Side-chain changes in a minibinder against a Bacteroidales helix-turn-helix protein

The site on this helix-turn-helix domain-containing protein from Bacteroidales posed a problem of mixed chemistry. Lysines, arginines and histidines lay among leucines, valines and small polar residues, spread over helices and loops. A partner covering such a surface has to bury the hydrocarbon while compensating the polar groups for the water they lose.

Target sequence: MAKKTLKRNQDGEKLRMYLLTLPLKDSSKMVVKLAEACKVPLHTVHNWRGGLCRIPELAKDKIEEVTGVKIFHSENLPPKSE

Starting minibinder, 89 residues: MSELERRLLELEKEVEVFDELAYMIKQDDDFTKEDVVDKIRENMGEKGDEFIKSIPDNPTKKQAYELMNQQYPRLDKMQKELLKELDAQ

Backbone model:
């Protein structure tokens, strides 16, 4: 196999790590939910989690809104209201 | 792990394979059909044979990228269908 070292986007890695905290079924359902909320194809969310493309800022905001977790802004994030 | 969950895991691996191939082709000016075939066979085995048949012998980057992108709607539909089946249980 040809060796190519992929440089993955850091925001994508954060999304991937979050999704890895979920059981497979819940992770897969969350991917579908995120695609619907962000109005993108399902495979776009897979590309985001793989770090192969930049995640748009509006999409990052929507992802954190849907999950209720400050995936990308963990340092100084305002809390979501209950 | 249930049979449906195994199919879901395999499907998500297929999406990852095509994502990695698309990235490699984007970054590698000297890719060959053999590079694509090797990656597909290593990760998908016989399931990749139909896709391999669709690849021209000397693909351009545009042709290869378009072939990869054609797989995503099918895989997206399959994931949604598998999740629907899992919820129906």
């Amino acid at each position: 196999m040809a060796k190519k070292t992929l440089k993955r986007n850091q925001d994508g890695e954060k999304l991937r790590m979050y999704l890895l905290t979920l059981p497979l079924k819940d992770s897969s359902k969350m991917v579908v939910k995120l695609a619907e909320a962000c109005k993108v194809p399902l495979h776009t969310v897979h590309n985001w989690r793989g770090g192969l493309c930049r995640i748009p800022e509006l999409a990052k905001d929507k992802i954190e809104e849907v999950t209720g977790v400050k995936i990308f802004h963990s340092e100084n994030l305002p809390p979501k209201s209950e | 792990m249930s049979e449906l969950e195994r199919r879901l895991l395999e499907l998500e691996k297929e999406v990852e394979v095509f994502d990695e191939l698309a990235y490699m082709i984007k970054q590698d000016d000297d890719f060959t059909k053999e590079d694509v075939v090797d990656k597909i066979r290593e990760n998908m085995g016989e399931k990749g044979d139909e896709f391999i048949k669709s690849i021209p012998d000397n693909p351009t980057k545009k042709q290869a990228y378009e072939l990869m992108n054609q797989q995503y709607p099918r895989l997206d539909k399959m994931q949604k269908e598998l999740l629907k089946e899992l919820d129906a249980q």

All structures, and the binding outcomes judged from their interfaces, were computed rather than measured.

The starting binder met the target mainly through helices 1 and 4. On helix 1, Glu12 and Glu20 paired with target Arg49 and Arg8, and Tyr23 rested against target Leu6 and Leu52. Helix 4 ran from target His43 and Leu42 to target Lys25 and Lys29. Each variant was made from, and compared with, the best design up to that point, called the parent.

E12D, in helix 1, was predicted to impair binding. Glu12 had formed a salt bridge with target Arg49, hydrogen-bonded to target Ser28 and leaned on target His46. Aspartate keeps the charge but is a methylene shorter, so it may have been unable to span those partners. The variant could not be placed reliably, leaving its own contacts unknown.

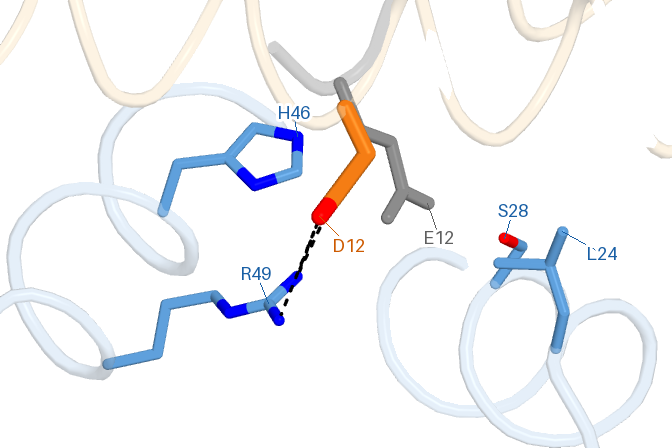
E12D, with the old side chain in gray, the new one in orange, and target Leu24, Ser28, His46 and Arg49 in blue. These views use one predicted model apiece and draw its polar contacts as dashes; only those that persist from model to model count as bonds in the text.

With D19M in helix 1 and Q79L in helix 4, computed binding went down sharply. Asp19 had lain against target Asn47 and Leu52, while Gln79 had touched target Leu42 and hydrogen-bonded to target His46 and the Ser28 backbone. A leucine side chain cannot make those bonds, but with two changes and no dependable model of the complex, neither could be singled out.

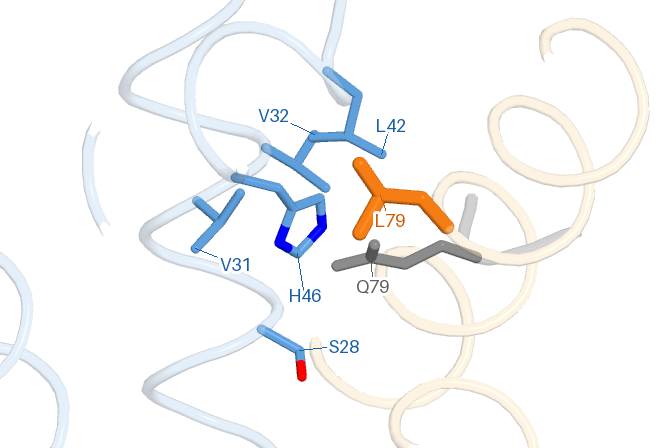
Q79L, with the variant laid onto the parent's pose, near target Ser28, Leu42 and His46.

The helix 1 pair E12D and Y23V came out behind in the prediction. Asp12 kept the salt bridge to target Arg49 and touched target Leu24, but no longer reached Ser28 or His46. Val23 still met target Leu6 and Leu52, as the tyrosine had. The binder shifted, bringing Lys80 against target Val32 while breaking the pairing of Glu20 with target Arg8 and the bonds from Asp76 to the target backbone. Preserving the charge at position 12 was thus not enough to preserve the surrounding network in this variant.

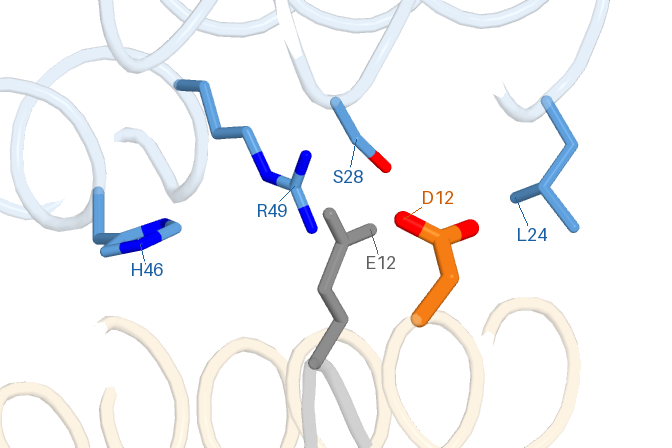
E12D beside target Leu24, Ser28, His46 and Arg49.

Q79Y and L83D, a turn apart on helix 4, increased predicted affinity. Tyr79 traded the glutamine's hydrogen bonds for broader packing across target Ser28, Val31, Leu42 and His46. Asp83 touched target Val32, whereas the leucine had lain on target Ser28 and Lys29. Some polar contacts went elsewhere, including the bond from Glu12 to target Ser28 and the salt bridge from Asp87 to target Lys25. The ring plausibly filled a partly hydrophobic patch, and an acid may have suited the nearby lysines. Both changes were carried forward.

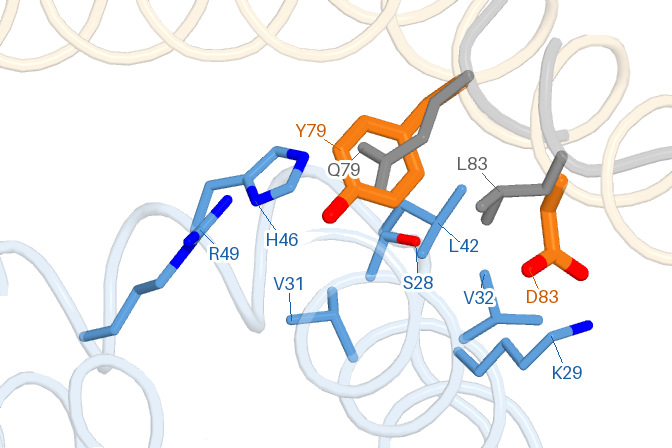
Q79Y and L83D among target Ser28, Lys29, Val31, Val32, Leu42 and His46.

At the same positions, Y79A with D83L was predicted to be strongly deleterious. Alanine removed the ring that had reached target Val31 and Leu42, and leucine replaced the acid beside target Val32. No trustworthy binding mode emerged. This sequence differed from the start only in having alanine at 79, which suggested that a methyl group was too little for that position.

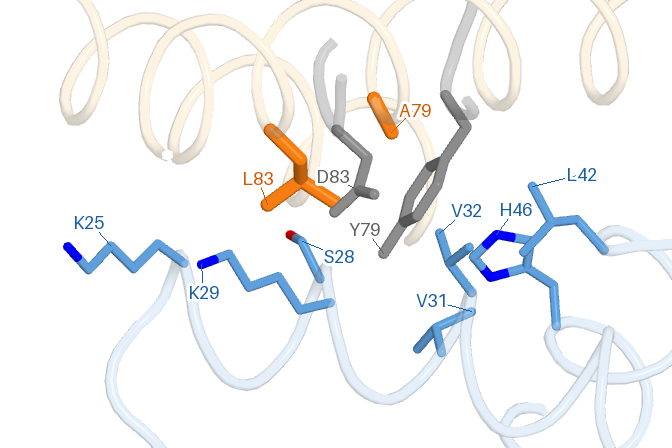
Y79A and D83L facing target Ser28, Lys29, Val31, Val32 and Leu42.

Predicted affinity decreased steeply with D76I in helix 4. Asp76 had sat against target Leu42 and His43, hydrogen-bonding to both the backbone and the side chain of the histidine. Carboxylates are good partners for exposed backbone amides near the start of a helix, and isoleucine offers no such acceptor. Loss of a polar anchor was the likely cause, although the variant's placement was too uncertain to inspect.

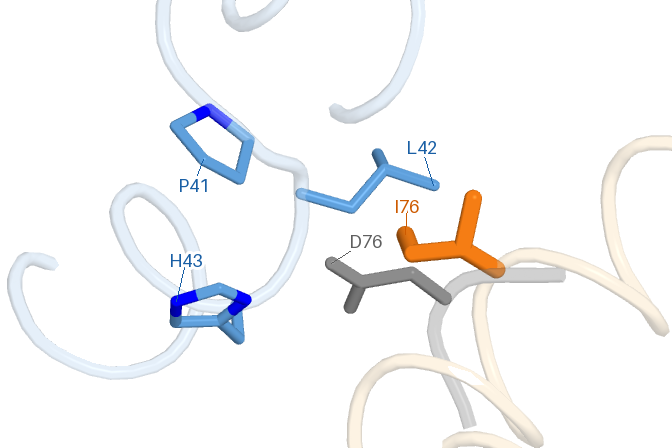
D76I, superimposed on the parent's pose, next to target Pro41, Leu42 and His43.

L8E, early in helix 1, came out far behind in the prediction. In the parent, Leu8 made a hydrophobic contact with target Leu24. The variant gave no convincing complex, but a carboxylate in the same place would presumably have paid to shed water while gaining little from a leucine neighbor. The target's many basic residues did not make an acid welcome everywhere.

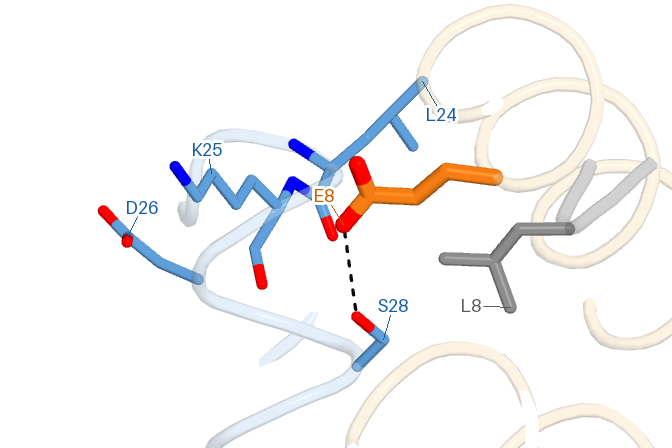
L8E near target Leu24, Lys25, Asp26 and Ser28.

When V15M in helix 1 was combined with Y72K in helix 4, computed binding went up. Each residue kept its predecessor's partner, Met15 against target His46 and Lys72 against target His43, and Asp83 gained a hydrogen bond to the backbone of target Lys29. Flexible side chains may have fitted the histidines more closely, though this comparison could not divide the credit. The variant became the parent.

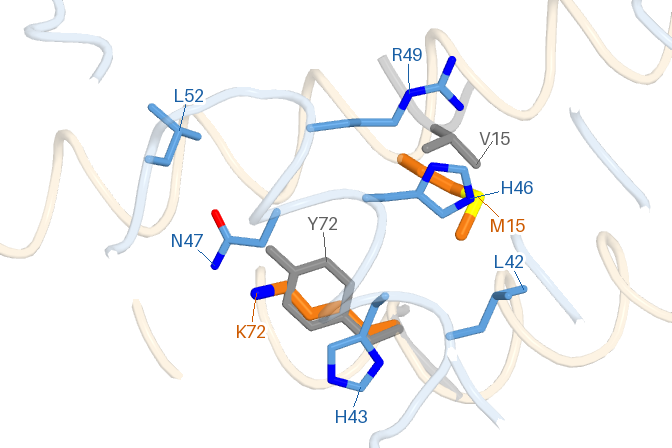
V15M and Y72K with target Leu42, His43, His46 and Asn47.

M15V on its own was predicted to impair binding severely. Both side chains touched target His46, so the list of partners did not explain the difference. The variant did isolate position 15, however, showing that methionine mattered with Lys72 present. Its longer reach, or its greater helix propensity than beta-branched valine, could have been responsible.

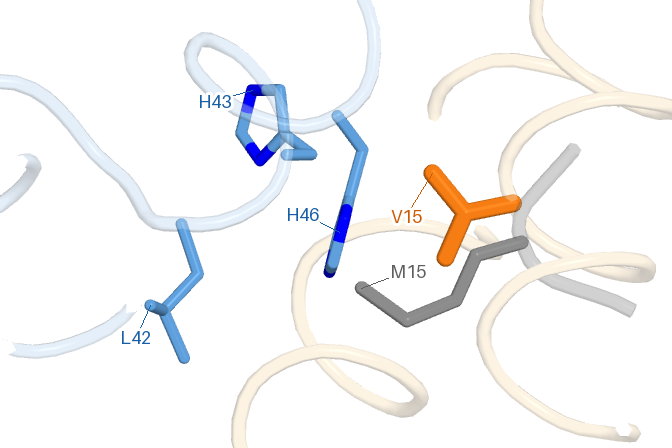
M15V opposite target Leu42, His43 and His46.

D19H together with D83L produced a large decrease in predicted affinity. Asp19 had only grazed the target, whereas His19 settled against target His43, Asn47 and Leu52. Leu83 remained in contact but gave up the aspartate's hydrogen bonds to target Ser28 and the Lys29 backbone. Tyr79 left target Val31 and bonded to Ser28, and Asp87 regained its salt bridge with target Lys25. The added contacts apparently did not repay what was lost.

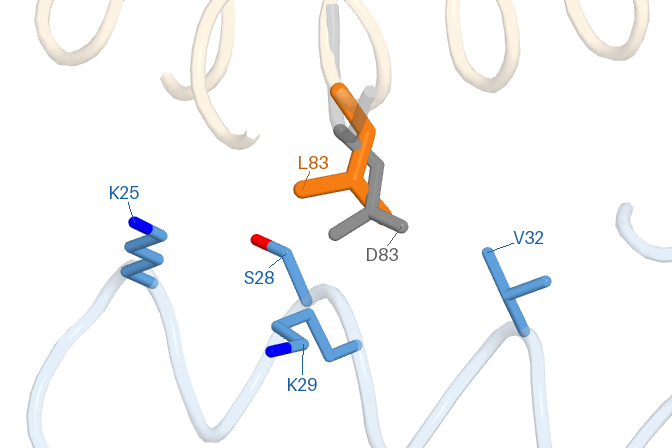
D83L alongside target Lys25, Ser28, Lys29 and Val32.

D87Q, near the end of helix 4, was predicted to be beneficial. Asp87 had made a salt bridge with target Lys29. Gln87 instead lay along target Lys25 and Lys29 and hydrogen-bonded to the Lys25 backbone. Exposed salt bridges are often worth little, and the longer amide, which can donate to a backbone carbonyl, probably fitted this edge better. Gln87 was kept in the parent.

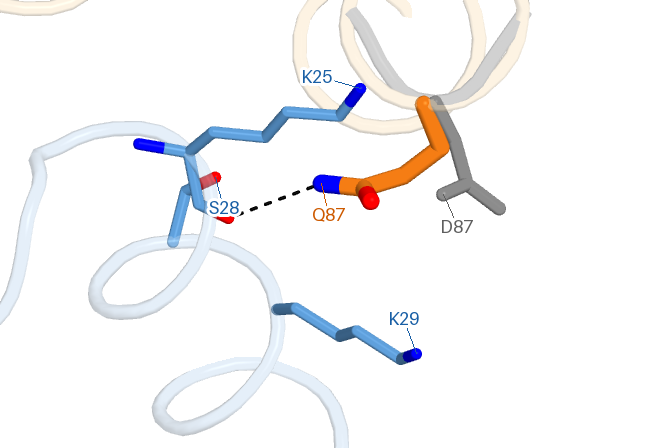
D87Q beside target Lys25, Ser28 and Lys29.

Made singly, D83L sent computed binding down. The leucine covered target Ser28, Lys29 and Val32, but the hydrogen bonds to the serine and the lysine backbone disappeared. Its neighbors suffered too, as Tyr79 lost target Val31 and Gln87 lost its bond to target Lys25. This gave Asp83 credit of its own, perhaps for holding this stretch of helix 4 in register.

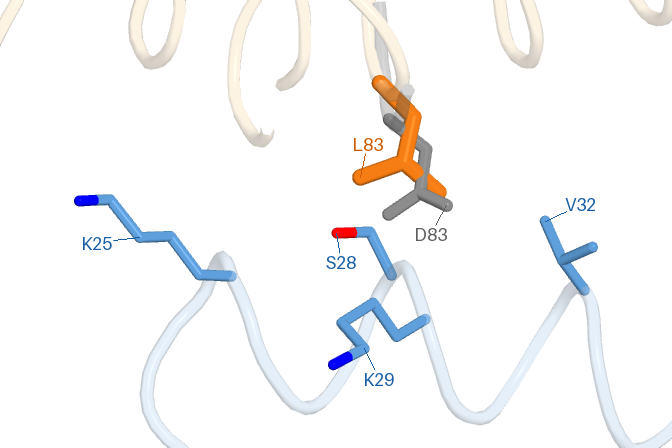
D83L with target Lys25, Ser28, Lys29 and Val32.

The variant carrying D35I in helix 2 and D76N in helix 4 fell far behind in the prediction. Asp35 had touched only target Met1, while Asp76 had held target His43 by backbone and side chain. No reliable arrangement was found for the new complex. Given the D76I result, the missing carboxylate at 76 was the natural suspect, even with the shape nearly preserved, but a cost from Ile35 could not be excluded.

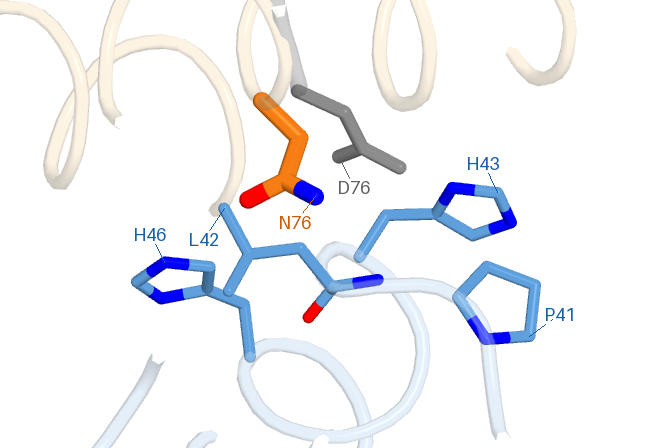
D76N, overlaid on the parent's pose, by target Pro41, Leu42, His43 and His46.

D19L with D35M was predicted to be highly deleterious. Leu19 met target His46 and Gly50 in place of Asn47, and Met35 had no persistent partner. The binder moved, bringing Ala22 and Lys26 to target Leu52 and Tyr23 to target Arg8, while Glu5 came off target Leu24 and Glu20 off target Leu6 and Leu52. The leucine may have drawn helix 1 into a less favorable position, though its effect was not isolated.

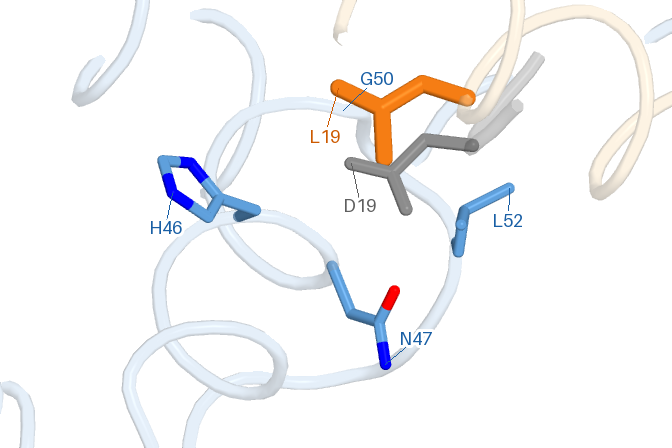
D19L, with the parent laid onto the variant's pose, near target His46, Asn47, Gly50 and Leu52.

Predicted affinity decreased with D19H alone. Asp19 had simply touched target Asn47, whereas His19 hydrogen-bonded to it and also reached target His43, so the contacts did not account for the result. Every replacement tried here removed a negative charge, which may have been useful against a basic target even without a direct salt bridge.

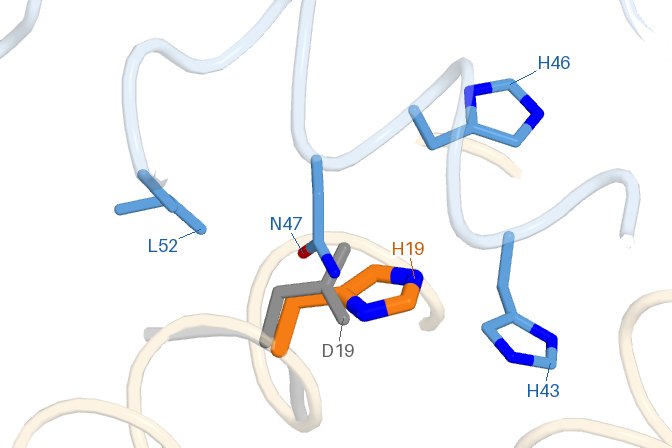
D19H among target His43, His46, Asn47 and Leu52.

For E20Q in helix 1 plus D28L in the following loop, computed binding went down a long way. Glu20 had paired with target Arg8 and lain across target Leu6 and Leu52, but Gln20 retained only Leu6. Binder Asp28 had scarcely brushed target Met1, and its replacement touched target Lys4. The lost salt bridge and packing at 20 offered the simplest explanation, with the loop change a possible contributor.

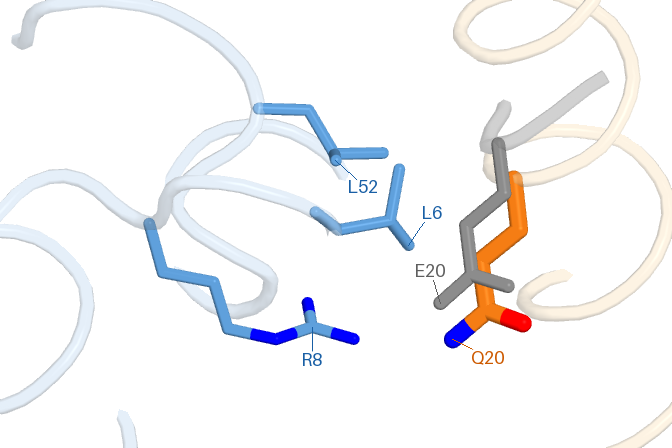
E20Q facing target Leu6, Arg8 and Leu52.

E16D, in helix 1, was predicted to improve binding. Glu16 had formed salt bridges with target Arg8 and Arg16, whereas the shorter Asp16 hydrogen-bonded to target His46. Meanwhile Tyr79 came away from that histidine, and Leu86 from target Lys25. A compact bond near the center of the site may have been worth more than ion pairs between long, mobile side chains. The change was retained.

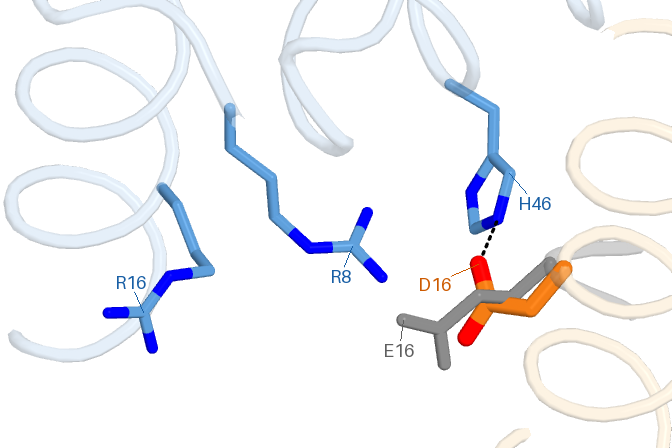
E16D with target Arg8, Arg16 and His46.

That variant was the best of the series. It carried V15M, E16D, Y72K, Q79Y, L83D and D87Q, came out far ahead of the start in the prediction, and had a confidently modelled interface.

Final sequence: MSELERRLLELEKEMDVFDELAYMIKQDDDFTKEDVVDKIRENMGEKGDEFIKSIPDNPTKKQAYELMNQQKPRLDKMYKELDKELQAQ

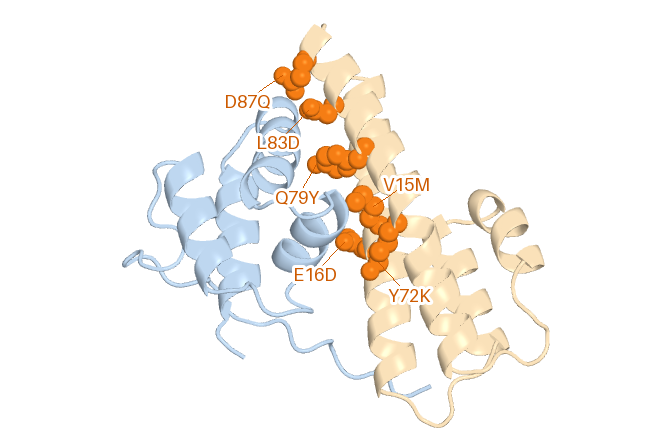
The whole final complex, with the target in pale blue, the binder in pale orange and the side chains that differ from the start as orange spheres.

On helix 4, the predictions favored an aromatic residue flanked by polar groups that engaged the target's backbone. Tyr79 covered target Val31, Val32 and Leu42, although it was never tested alone. Asp76 bonded to target His43, Asp83 to target Ser28 and Lys29, and Gln87 to target Lys25, and each had support from a single change. On helix 1, they favored leucine at 8 against target Leu24, methionine at 15 against target His43 and His46, and acids of suitable length: glutamate at 12 for target Arg49, aspartate at 16 for target His46, aspartate at 19 beside target Asn47 and, less certainly, glutamate at 20 for target Arg8. Tyr23 and Lys72 stayed in the interface, but their individual worth was unresolved.

The changes to avoid, by the same predictions, were hydrophobic replacements for the hydrogen-bonding aspartates at 76 and 83, an acid at 8, shorter side chains at 12, 15 and probably 79, and loss of the aspartate at 19, even when its replacement touched more of the target.